Engineer: The target is the NYN domain-containing protein from Calocera.

Target sequence: MPVDGSNLVHGLYLALCWREEGFHWIIYTFGPGHARWAFHAINVSNGWMYHMQNWNPVASHLALAAVQIGQFVDPATLNLLLGAIPLQTHPDDQPHNFTCRMWVRRAVRVLQEAGHIQCTNLNALEAEAAHYAQMHREGVAFLGELGQVYRSQFCS

Starting minibinder sequence: MTTIEASIEVNGKELRVRVTEDGRDFRITASFDGKTVDLDFFDFADLPLTPETAAVILRILYRN

Predicted structure:
Amino acid sequence: MPVDGSNLVHGLYLALCWREEGFHWIIYTFGPGHARWAFHAINVSNGWMYHMQNWNPVASHLALAAVQIGQFVDPATLNLLLGAIPLQTHPDDQPHNFTCRMWVRRAVRVLQEAGHIQCTNLNALEAEAAHYAQMHREGVAFLGELGQVYRSQFCS
Amino acid sequence: MTTIEASIEVNGKELRVRVTEDGRDFRITASFDGKTVDLDFFDFADLPLTPETAAVILRILYRN
């Protein structure tokens, strides 16, 4: 069981999964009516695409951390907002190549602009989430240990 | 329906990862030595299949 669900309350999260280098970055909403939805940019056969799917980090083989960044947001609302994000690096993040992490940085900006979260420092949020995920990287990938749930110190 | 496959040889046997795409639905399966497991799309959708990644997939395949 990849993430310990005992502290997974309804809310809006950054979720990070194991990759050989870095992490896979996901926006995740968990709420009433068994709403469990992930939103991310994925790199498939013909390049990057936006994807929304049912997902549960408690059932994921390689989820490392779920970091609460806000309250639950309805999946249809998130799909509308996040599905409109261009699949390219935000001008403020250039010259970084586009990745799922760059998409998530843009998603956080969009969510704040829409009033769903209050992020005081995007770079600090990213570093915080990466730090939490890094703590569980070897344990989850190789040792059968659980990832963990956190609350962000920089975003609510 | 589209499929993408990657494979790597481990101890003389093939580890195969297959991503199947049907509209917006994705399914990822890993197989090795007669065992098969469903993986989350987020786990391996865009990873190169390297020896380290293969070791992680094999651990998942043989997890109780």
């Amino acid at each position: 069981m990849p993430v310990d669900g005992s502290n997974l309350v309804h809310g809006l999260y950054l979720a990070l999964c194991w990759r050989e280098e870095g992490f896979h970055w996901i926006i995740y909403t968990f709420g009433p009516g068994h709403a469990r939805w992930a939103f991310h940019a994925i790199n498939v056969s013909n390049g990057w695409m936006y994807h929304m799917q049912n997902w549960n980090p408690v059932a994921s083989h390689l989820a490392l951390a779920a970091v609460q960044i806000g309250q639950f947001v309805d999946p249809a609302t998130l799909n509308l907002l996040l599905g409109a994000i261009p699949l390219q690096t935000h001008p403020d993040d250039q010259p970084h190549n586009f990745t799922c992490r760059m998409w998530v940085r843009r998603a956080v900006r969009v969510l704040q602009e829409a009033g769903h979260i209050q992020c005081t420092n995007l770079n600090a949020l990213e570093a915080e989430a990466a730090h939490y995920a890094q703590m569980h990287r070897e344990g989850v990938a190789f040792l059968g240990e659980l990832g963990q749930v956190y609350r962000s110190q920089f975003c609510s | 329906m589209t499929t993408i496959e990657a494979s790597i040889e481990v101890n003389g046997k093939e580890l195969r990862v297959r991503v199947t795409e049907d509209g917006r639905d994705f399914r990822i399966t890993a197989s090795f030595d007669g065992k098969t497991v469903d993986l989350d799309f987020f786990d391996f959708a865009d990873l190169p299949l390297t020896p380290e990644t293969a070791a992680v997939i094999l651990r998942i395949l043989y997890r109780n």

Analyst: All structures and effects on binding here are computed predictions, not measurements.

Engineer: If the binder carries glutamate 21 to arginine, does binding get stronger?

Analyst: No, predicted binding stays about the same. This strand position trades a marginal contact with target Ser45 for packing against target Met49, with no evident benefit. The starting design remains the running best.

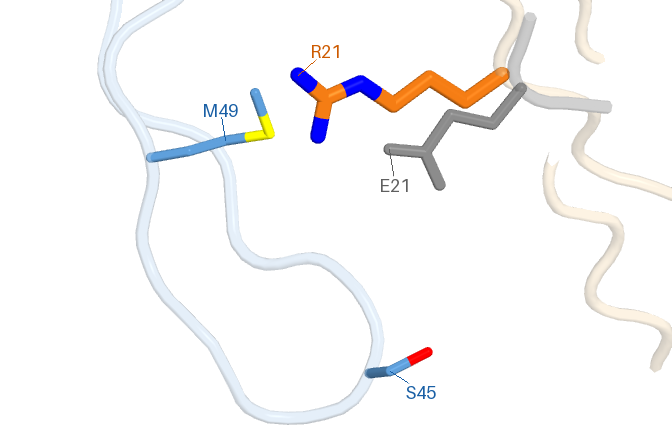
Glutamate 21 to arginine near target Ser45 and Met49, with the old side chain gray, the new one orange and target residues blue. In every panel, a dashed line is a polar contact in that particular model; only those that persist from model to model count as bonds in the text.

Engineer: Would phenylalanine 42 to isoleucine disrupt binding?

Analyst: No, modelled binding looks undisturbed. In this loop, phenylalanine only grazes target Arg19, while isoleucine makes a backbone hydrogen bond to it and meets target Ile26, His40, Gln53 and Trp55. Losses elsewhere, including binder Asp46's salt bridge to Arg19, may offset that. The substitution is not kept.

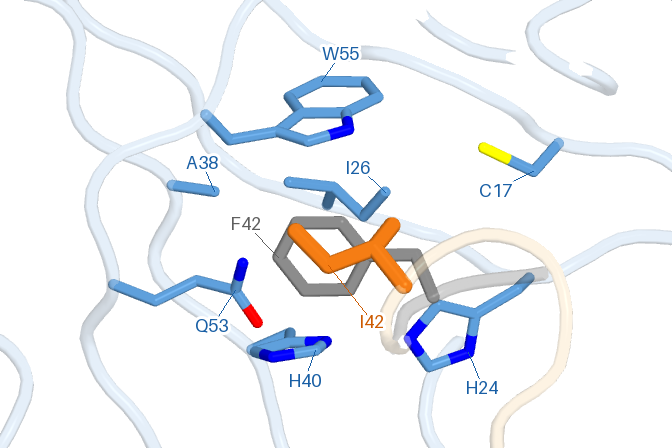
Phenylalanine 42 to isoleucine, with target Ile26, His40, Gln53 and Trp55.

Engineer: Estimate whether asparagine 64 to serine improves, impairs or maintains binding.

Analyst: It likely maintains it. The binder's last residue has no stable target contact in either form, and the running best stands.

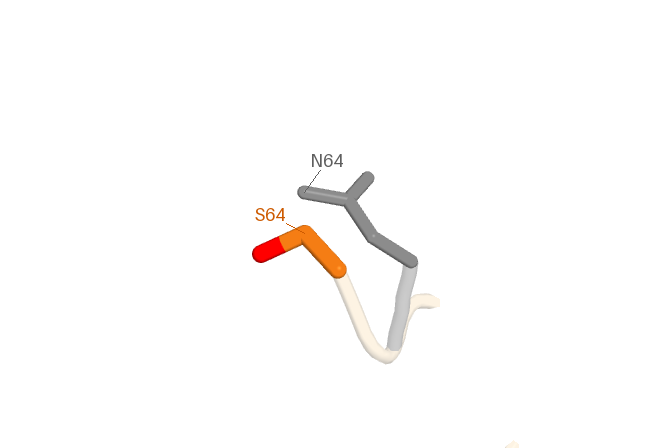
Asparagine 64 to serine, with no target residue near enough to draw.

Engineer: Is combining aspartate 40 to alanine, phenylalanine 42 to methionine and phenylalanine 44 to glutamate an improvement or a regression?

Analyst: A large predicted regression. Alanine cannot make Asp40's side-chain hydrogen bonds, so this binder loop may lose its links to target Trp55 and Ser60. But the design cannot be placed reliably, and no single substitution can be blamed.

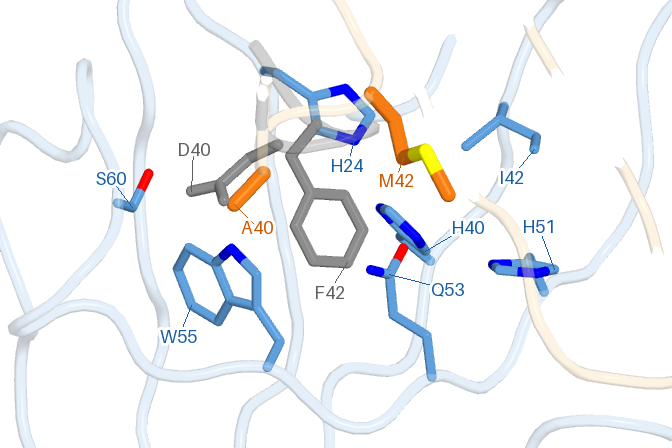
Phenylalanine 42 to methionine and aspartate 40 to alanine, with target His40, Trp55 and Ser60.

Engineer: Would you expect aspartate 40 to valine alone to loosen the hold?

Analyst: Yes, I expect it to loosen. Valine still rests against target Trp55 and Ser60 but loses the hydrogen bonds to both, suggesting that this spot needs polar bonding as well as packing.

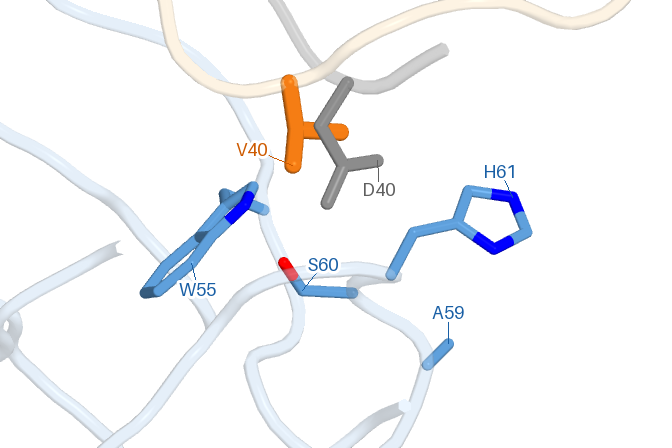
Aspartate 40 to valine, with target Trp55 and Ser60.

Engineer: Does the binder gain or lose affinity with phenylalanine 41 to leucine, leucine 47 to isoleucine and isoleucine 60 to asparagine?

Analyst: It loses predicted affinity. Binder Phe41 lies against target His40 and Gln53, whereas leucine only skims target Arg19 and Gln53. On the binder's helix, Asn60 gains a hydrogen bond to target His61 but gives up target Leu62. Position 47 makes no lasting contact either way. Reduced packing is a plausible cause, though the substitutions are not separated.

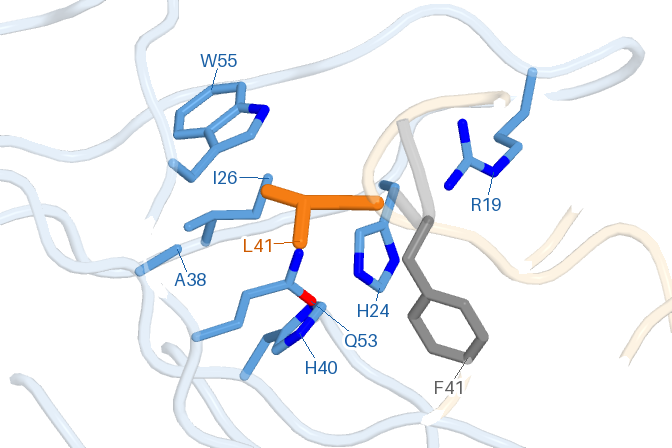
Phenylalanine 41 to leucine, with target Arg19, His40 and Gln53.

Engineer: With aspartate 43 to asparagine, phenylalanine 44 to aspartate and glutamate 52 to valine, does binding get stronger?

Analyst: No, it is predicted to stay about level. Binder Asp44 forms a salt bridge to target Arg19 as binder Asp46 loses its own, perhaps an even exchange. Binder position 43 stays peripheral, and Val52 keeps target Glu20 but loses Trp18. None is kept.

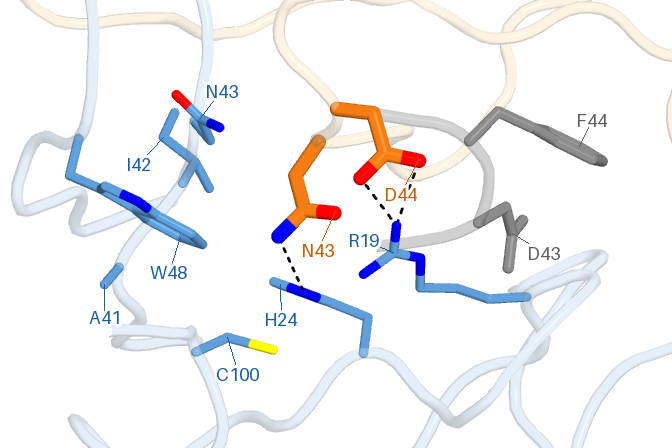
Aspartate 43 to asparagine and phenylalanine 44 to aspartate near target Arg19 and Asn43, with the old binder laid onto the new pose.

Engineer: Would glutamate 52 to proline disrupt binding?

Analyst: No, computed binding looks undisturbed. This helix glutamate touches target Trp18 and sits close to the like charge of target Glu20. Proline removes that repulsion and retains only the Glu20 contact, which does not displace the running best.

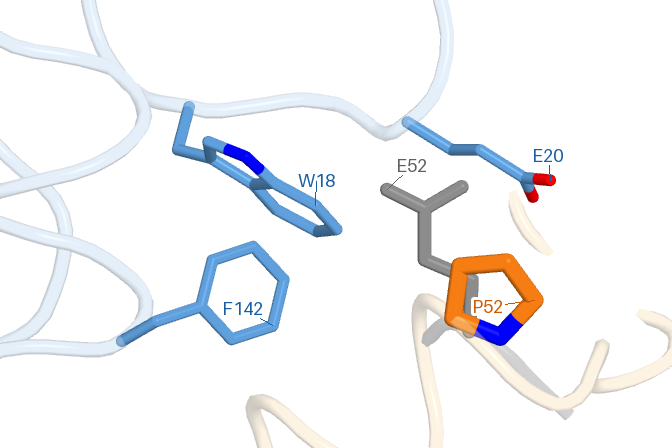
Glutamate 52 to proline, with target Trp18, Glu20 and Phe142.

Engineer: Does glutamate 52 to isoleucine improve, impair or maintain binding?

Analyst: It likely improves it, and this becomes the running best. Isoleucine contacts target Glu20 without repelling it. So do proline and valine, so charge removal is not the whole explanation. A larger hydrophobic side chain may better suit nearby target Trp18 and Phe142, though this design's contacts do not establish that.

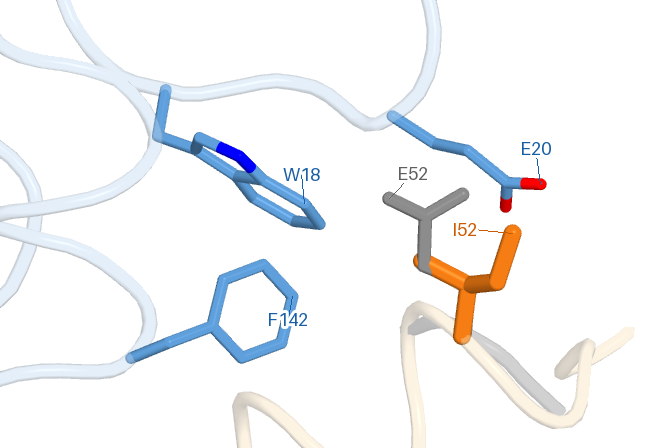
Glutamate 52 to isoleucine, with target Trp18, Glu20 and Phe142.

Engineer: Is phenylalanine 41 to proline with valine 56 to glutamate and isoleucine 60 to leucine an improvement or a regression?

Analyst: A large computed regression. In the running best, Phe41 nestles among target residues including His24, Ile26, His40 and Trp55. Binder Val56 meets target Trp18, Ala141 and Phe142, and binder Ile60 meets target His61 and Leu62. Removing a ring and putting charge in a hydrophobic patch could both hurt, but the new pose is too uncertain to tell.

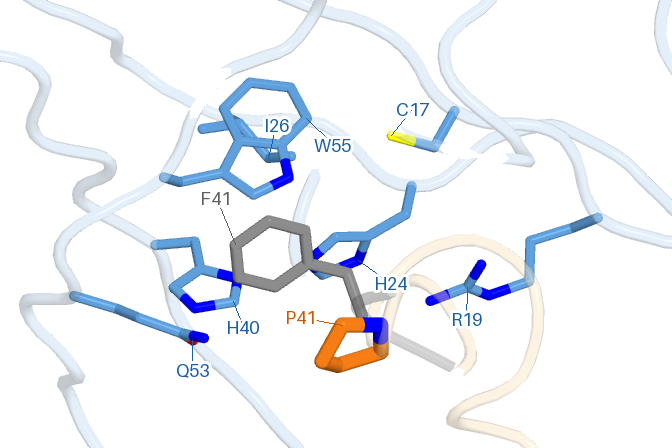
Phenylalanine 41 to proline near target His24, His40 and Trp55, with the variant laid onto the earlier pose.

Engineer: Would arginine 24 to methionine, valine 56 to isoleucine and arginine 59 to tyrosine loosen the hold?

Analyst: Yes, the modelled hold loosens. Binder Met24 keeps a backbone hydrogen bond to target His51 and adds packing, while Ile56 keeps valine's partners. Binder Tyr59 moves to target Gly144, abandoning arginine's hydrogen bond to the Phe142 backbone and its packing with Phe142 and Leu143. That may be the cost, but it is not isolated.

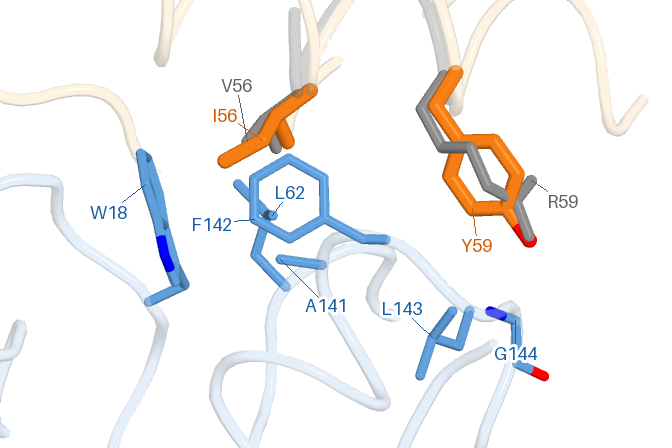
Valine 56 to isoleucine and arginine 59 to tyrosine, with target Trp18, Phe142 and Gly144.

Engineer: Does alanine 45 to lysine gain or lose affinity?

Analyst: Neither, by prediction. Both side chains merely brush target Asn43 from the binder's loop, so the added charge apparently finds no partner. Alanine stays.

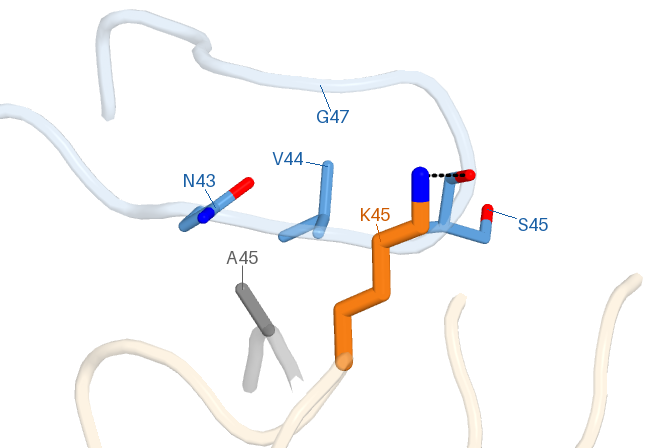
Alanine 45 to lysine, with target Asn43 and Val44.

Engineer: If the binder carries valine 56 to alanine, does binding get stronger?

Analyst: No, it is predicted to weaken. Alanine still reaches target Trp18 and Phe142 but loses Ala141, and binder Arg59 loses its hydrogen bond to the Phe142 backbone. This hydrophobic patch seems to need more bulk than a methyl group.

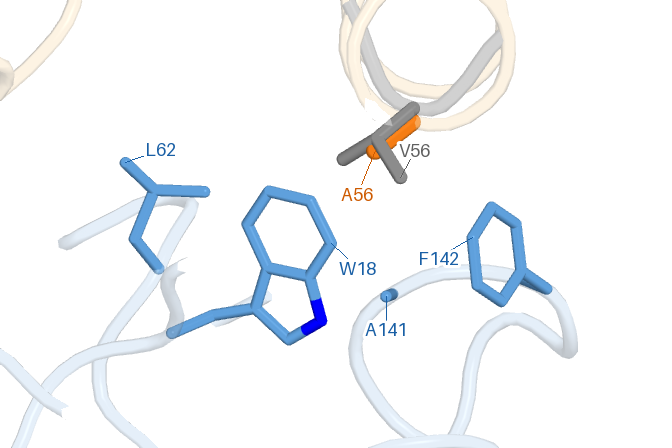
Valine 56 to alanine, with target Trp18, Ala141 and Phe142.

Engineer: Would alanine 45 to valine disrupt binding?

Analyst: No, it enhances predicted binding and joins Ile52 in the running best. Where alanine hardly engages, valine fits against target His24 and Ile42 and makes a backbone hydrogen bond to target Arg19. The pose shifts, bringing binder Phe41 against target Ile42 and His51. A compact, branched side chain may seat this loop as lysine does not.

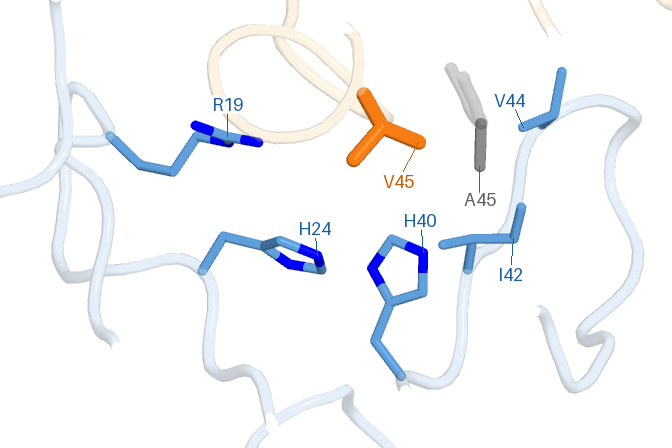
Alanine 45 to valine near target Arg19, His24 and Ile42, with the old binder laid onto the new pose.

Engineer: Estimate whether leucine 47 to serine improves, impairs or maintains binding.

Analyst: It likely impairs it. This loop leucine now leans on target Trp18 and Arg19, while serine only grazes target Arg19 and Glu20. The pose shifts, breaking hydrogen bonds from binder Asp40 to target Trp55 and binder Phe42 to target Arg19. In this design, leucine may help position the loop.

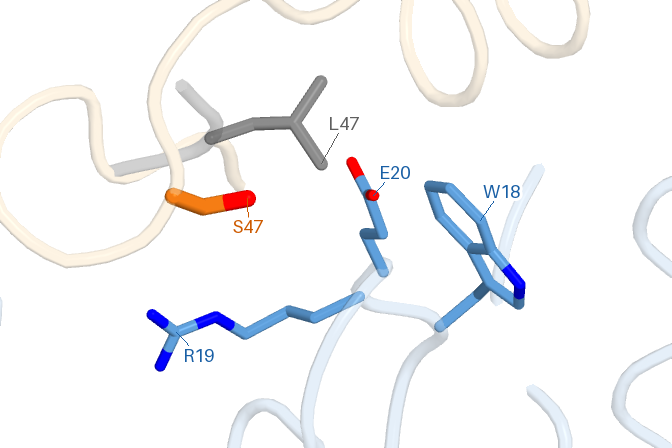
Leucine 47 to serine, with target Trp18, Arg19 and Glu20.

Engineer: Is phenylalanine 41 to proline alone an improvement or a regression over the running best?

Analyst: A predicted regression. The ring's packing against target His40, Ile42 and His51 gives way to a faint contact with target Gln53. Proline probably cannot cover that surface, and it also constrains the backbone.

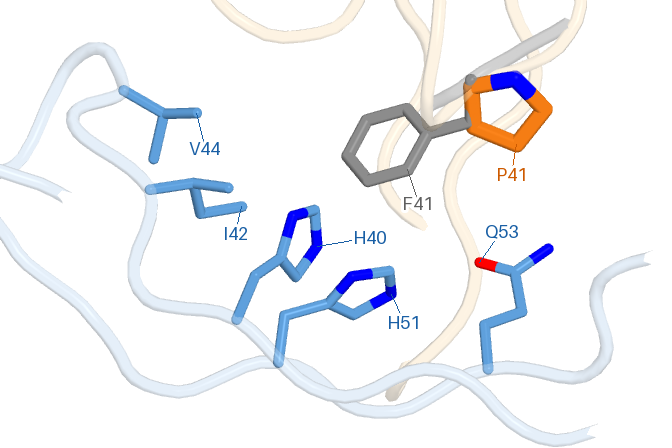
Phenylalanine 41 to proline, with target His40, Ile42 and His51.

Engineer: Would you expect aspartate 46 to methionine to loosen the hold?

Analyst: Yes, the computed hold loosens. This loop aspartate touches target Ile42 and Asn43 and hydrogen-bonds to the latter's backbone. Methionine finds no stable contact, suggesting that a short hydrogen-bond acceptor fits better.

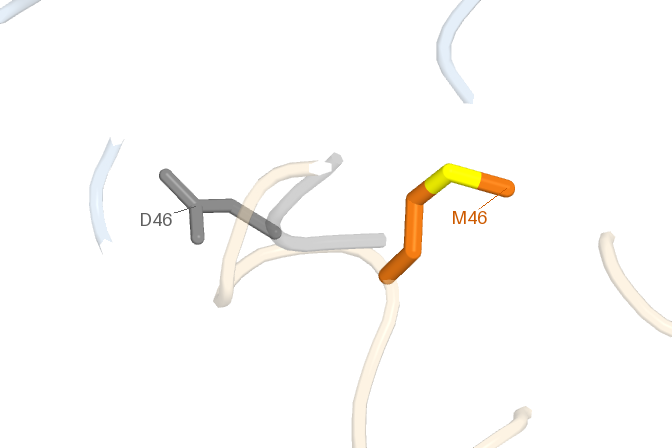
Aspartate 46 to methionine, with the old binder laid onto the new pose and no target residue near enough to draw.

Engineer: Does combining glutamate 21 to arginine, arginine 24 to asparagine and phenylalanine 41 to proline gain or lose affinity?

Analyst: It loses modelled affinity. Binder Arg21 reaches target Met49, and binder Asn24 makes a backbone hydrogen bond to target His51, but the ring's packing disappears again. Proline is the likely liability, since it also hurts alone.

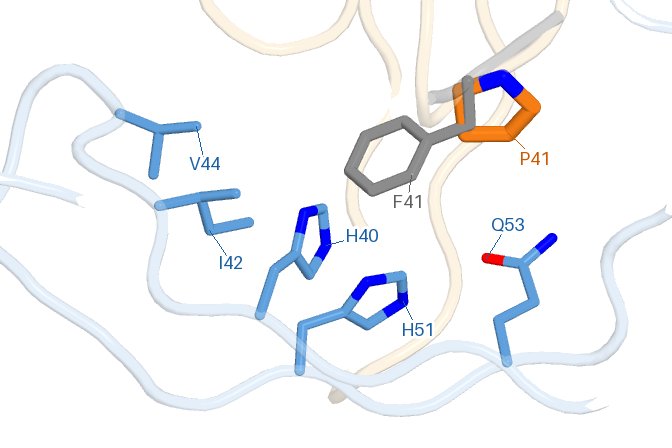
Phenylalanine 41 to proline in the combined design, with target His40, Ile42 and His51.

Engineer: With glutamate 21 to arginine, phenylalanine 42 to isoleucine and leucine 47 to serine, does binding get stronger?

Analyst: Yes, it is predicted to strengthen, and all three are kept. Binder Ile42 preserves phenylalanine's contacts except target Ala38. Binder Arg21 skims target Val44 and Met49, Ser47 gives up leucine's packing, and binder Arg63 gains target Met1. These contacts do not explain the gain. Individually, the first two substitutions are neutral in the starting design and serine hurts with Phe42 present, so context appears to matter.

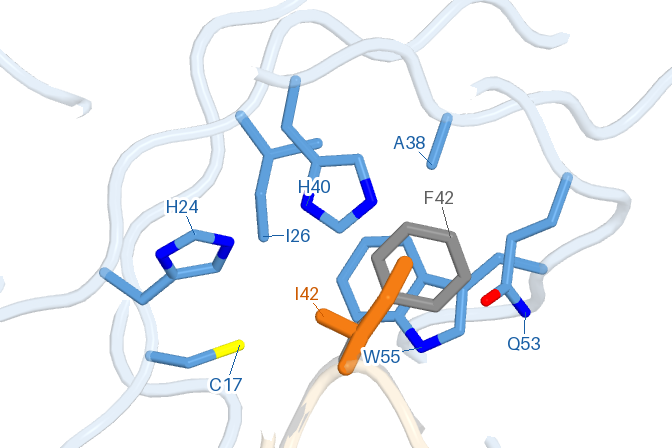
Phenylalanine 42 to isoleucine in the combined design, with target Ile26, His40, Gln53 and Trp55.

Engineer: Which design is best overall?

Analyst: That last one, carrying Arg21, Ile42, Val45, Ser47 and Ile52. Its predicted binding is far better than the starting design's, and its interface is modelled with confidence.

Final sequence: MTTIEASIEVNGKELRVRVTRDGRDFRITASFDGKTVDLDFIDFVDSPLTPITAAVILRILYRN

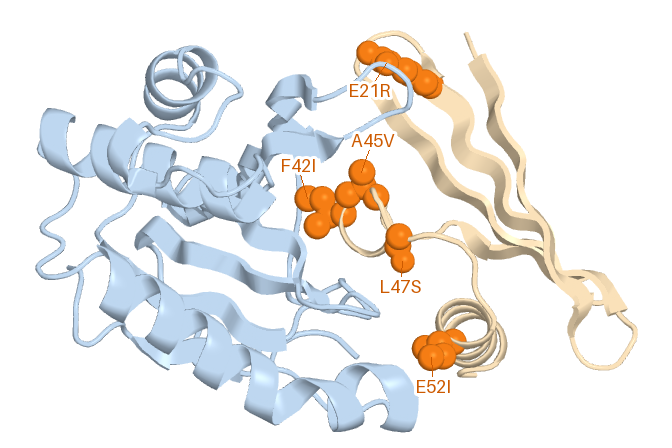
The final complex, with the target pale blue, the binder pale orange and side chains that differ from the start as orange spheres.

Engineer: What does this target want from a binder?

Analyst: The predictions favor a loop that mixes hydrophobic packing with polar anchors. Aromatic Phe41 covers target Ile42 and His51, alongside Phe26 from a binder strand. Hydrophobic binder Ile42 meets target Ile26, His40 and Trp55, while compact Val45 meets target His24 and Ile42. Both make backbone hydrogen bonds to target Arg19. Binder Asp40 and Asp46 supply hydrogen bonds to target Trp55 and the Asn43 backbone.

On the binder's helix, they favor branched hydrophobic residues, Ile52 and Val56, against target Trp18 and Phe142. Binder Arg59 bonds to the nearby target backbone, and binder Ile60 rests against target His61.

They disfavor nonpolar replacements for those aspartates, proline at binder position 41 and alanine at 56. Serine at 47 is favored only alongside the substitutions at 21 and 42, so judge each substitution in the design that will carry it.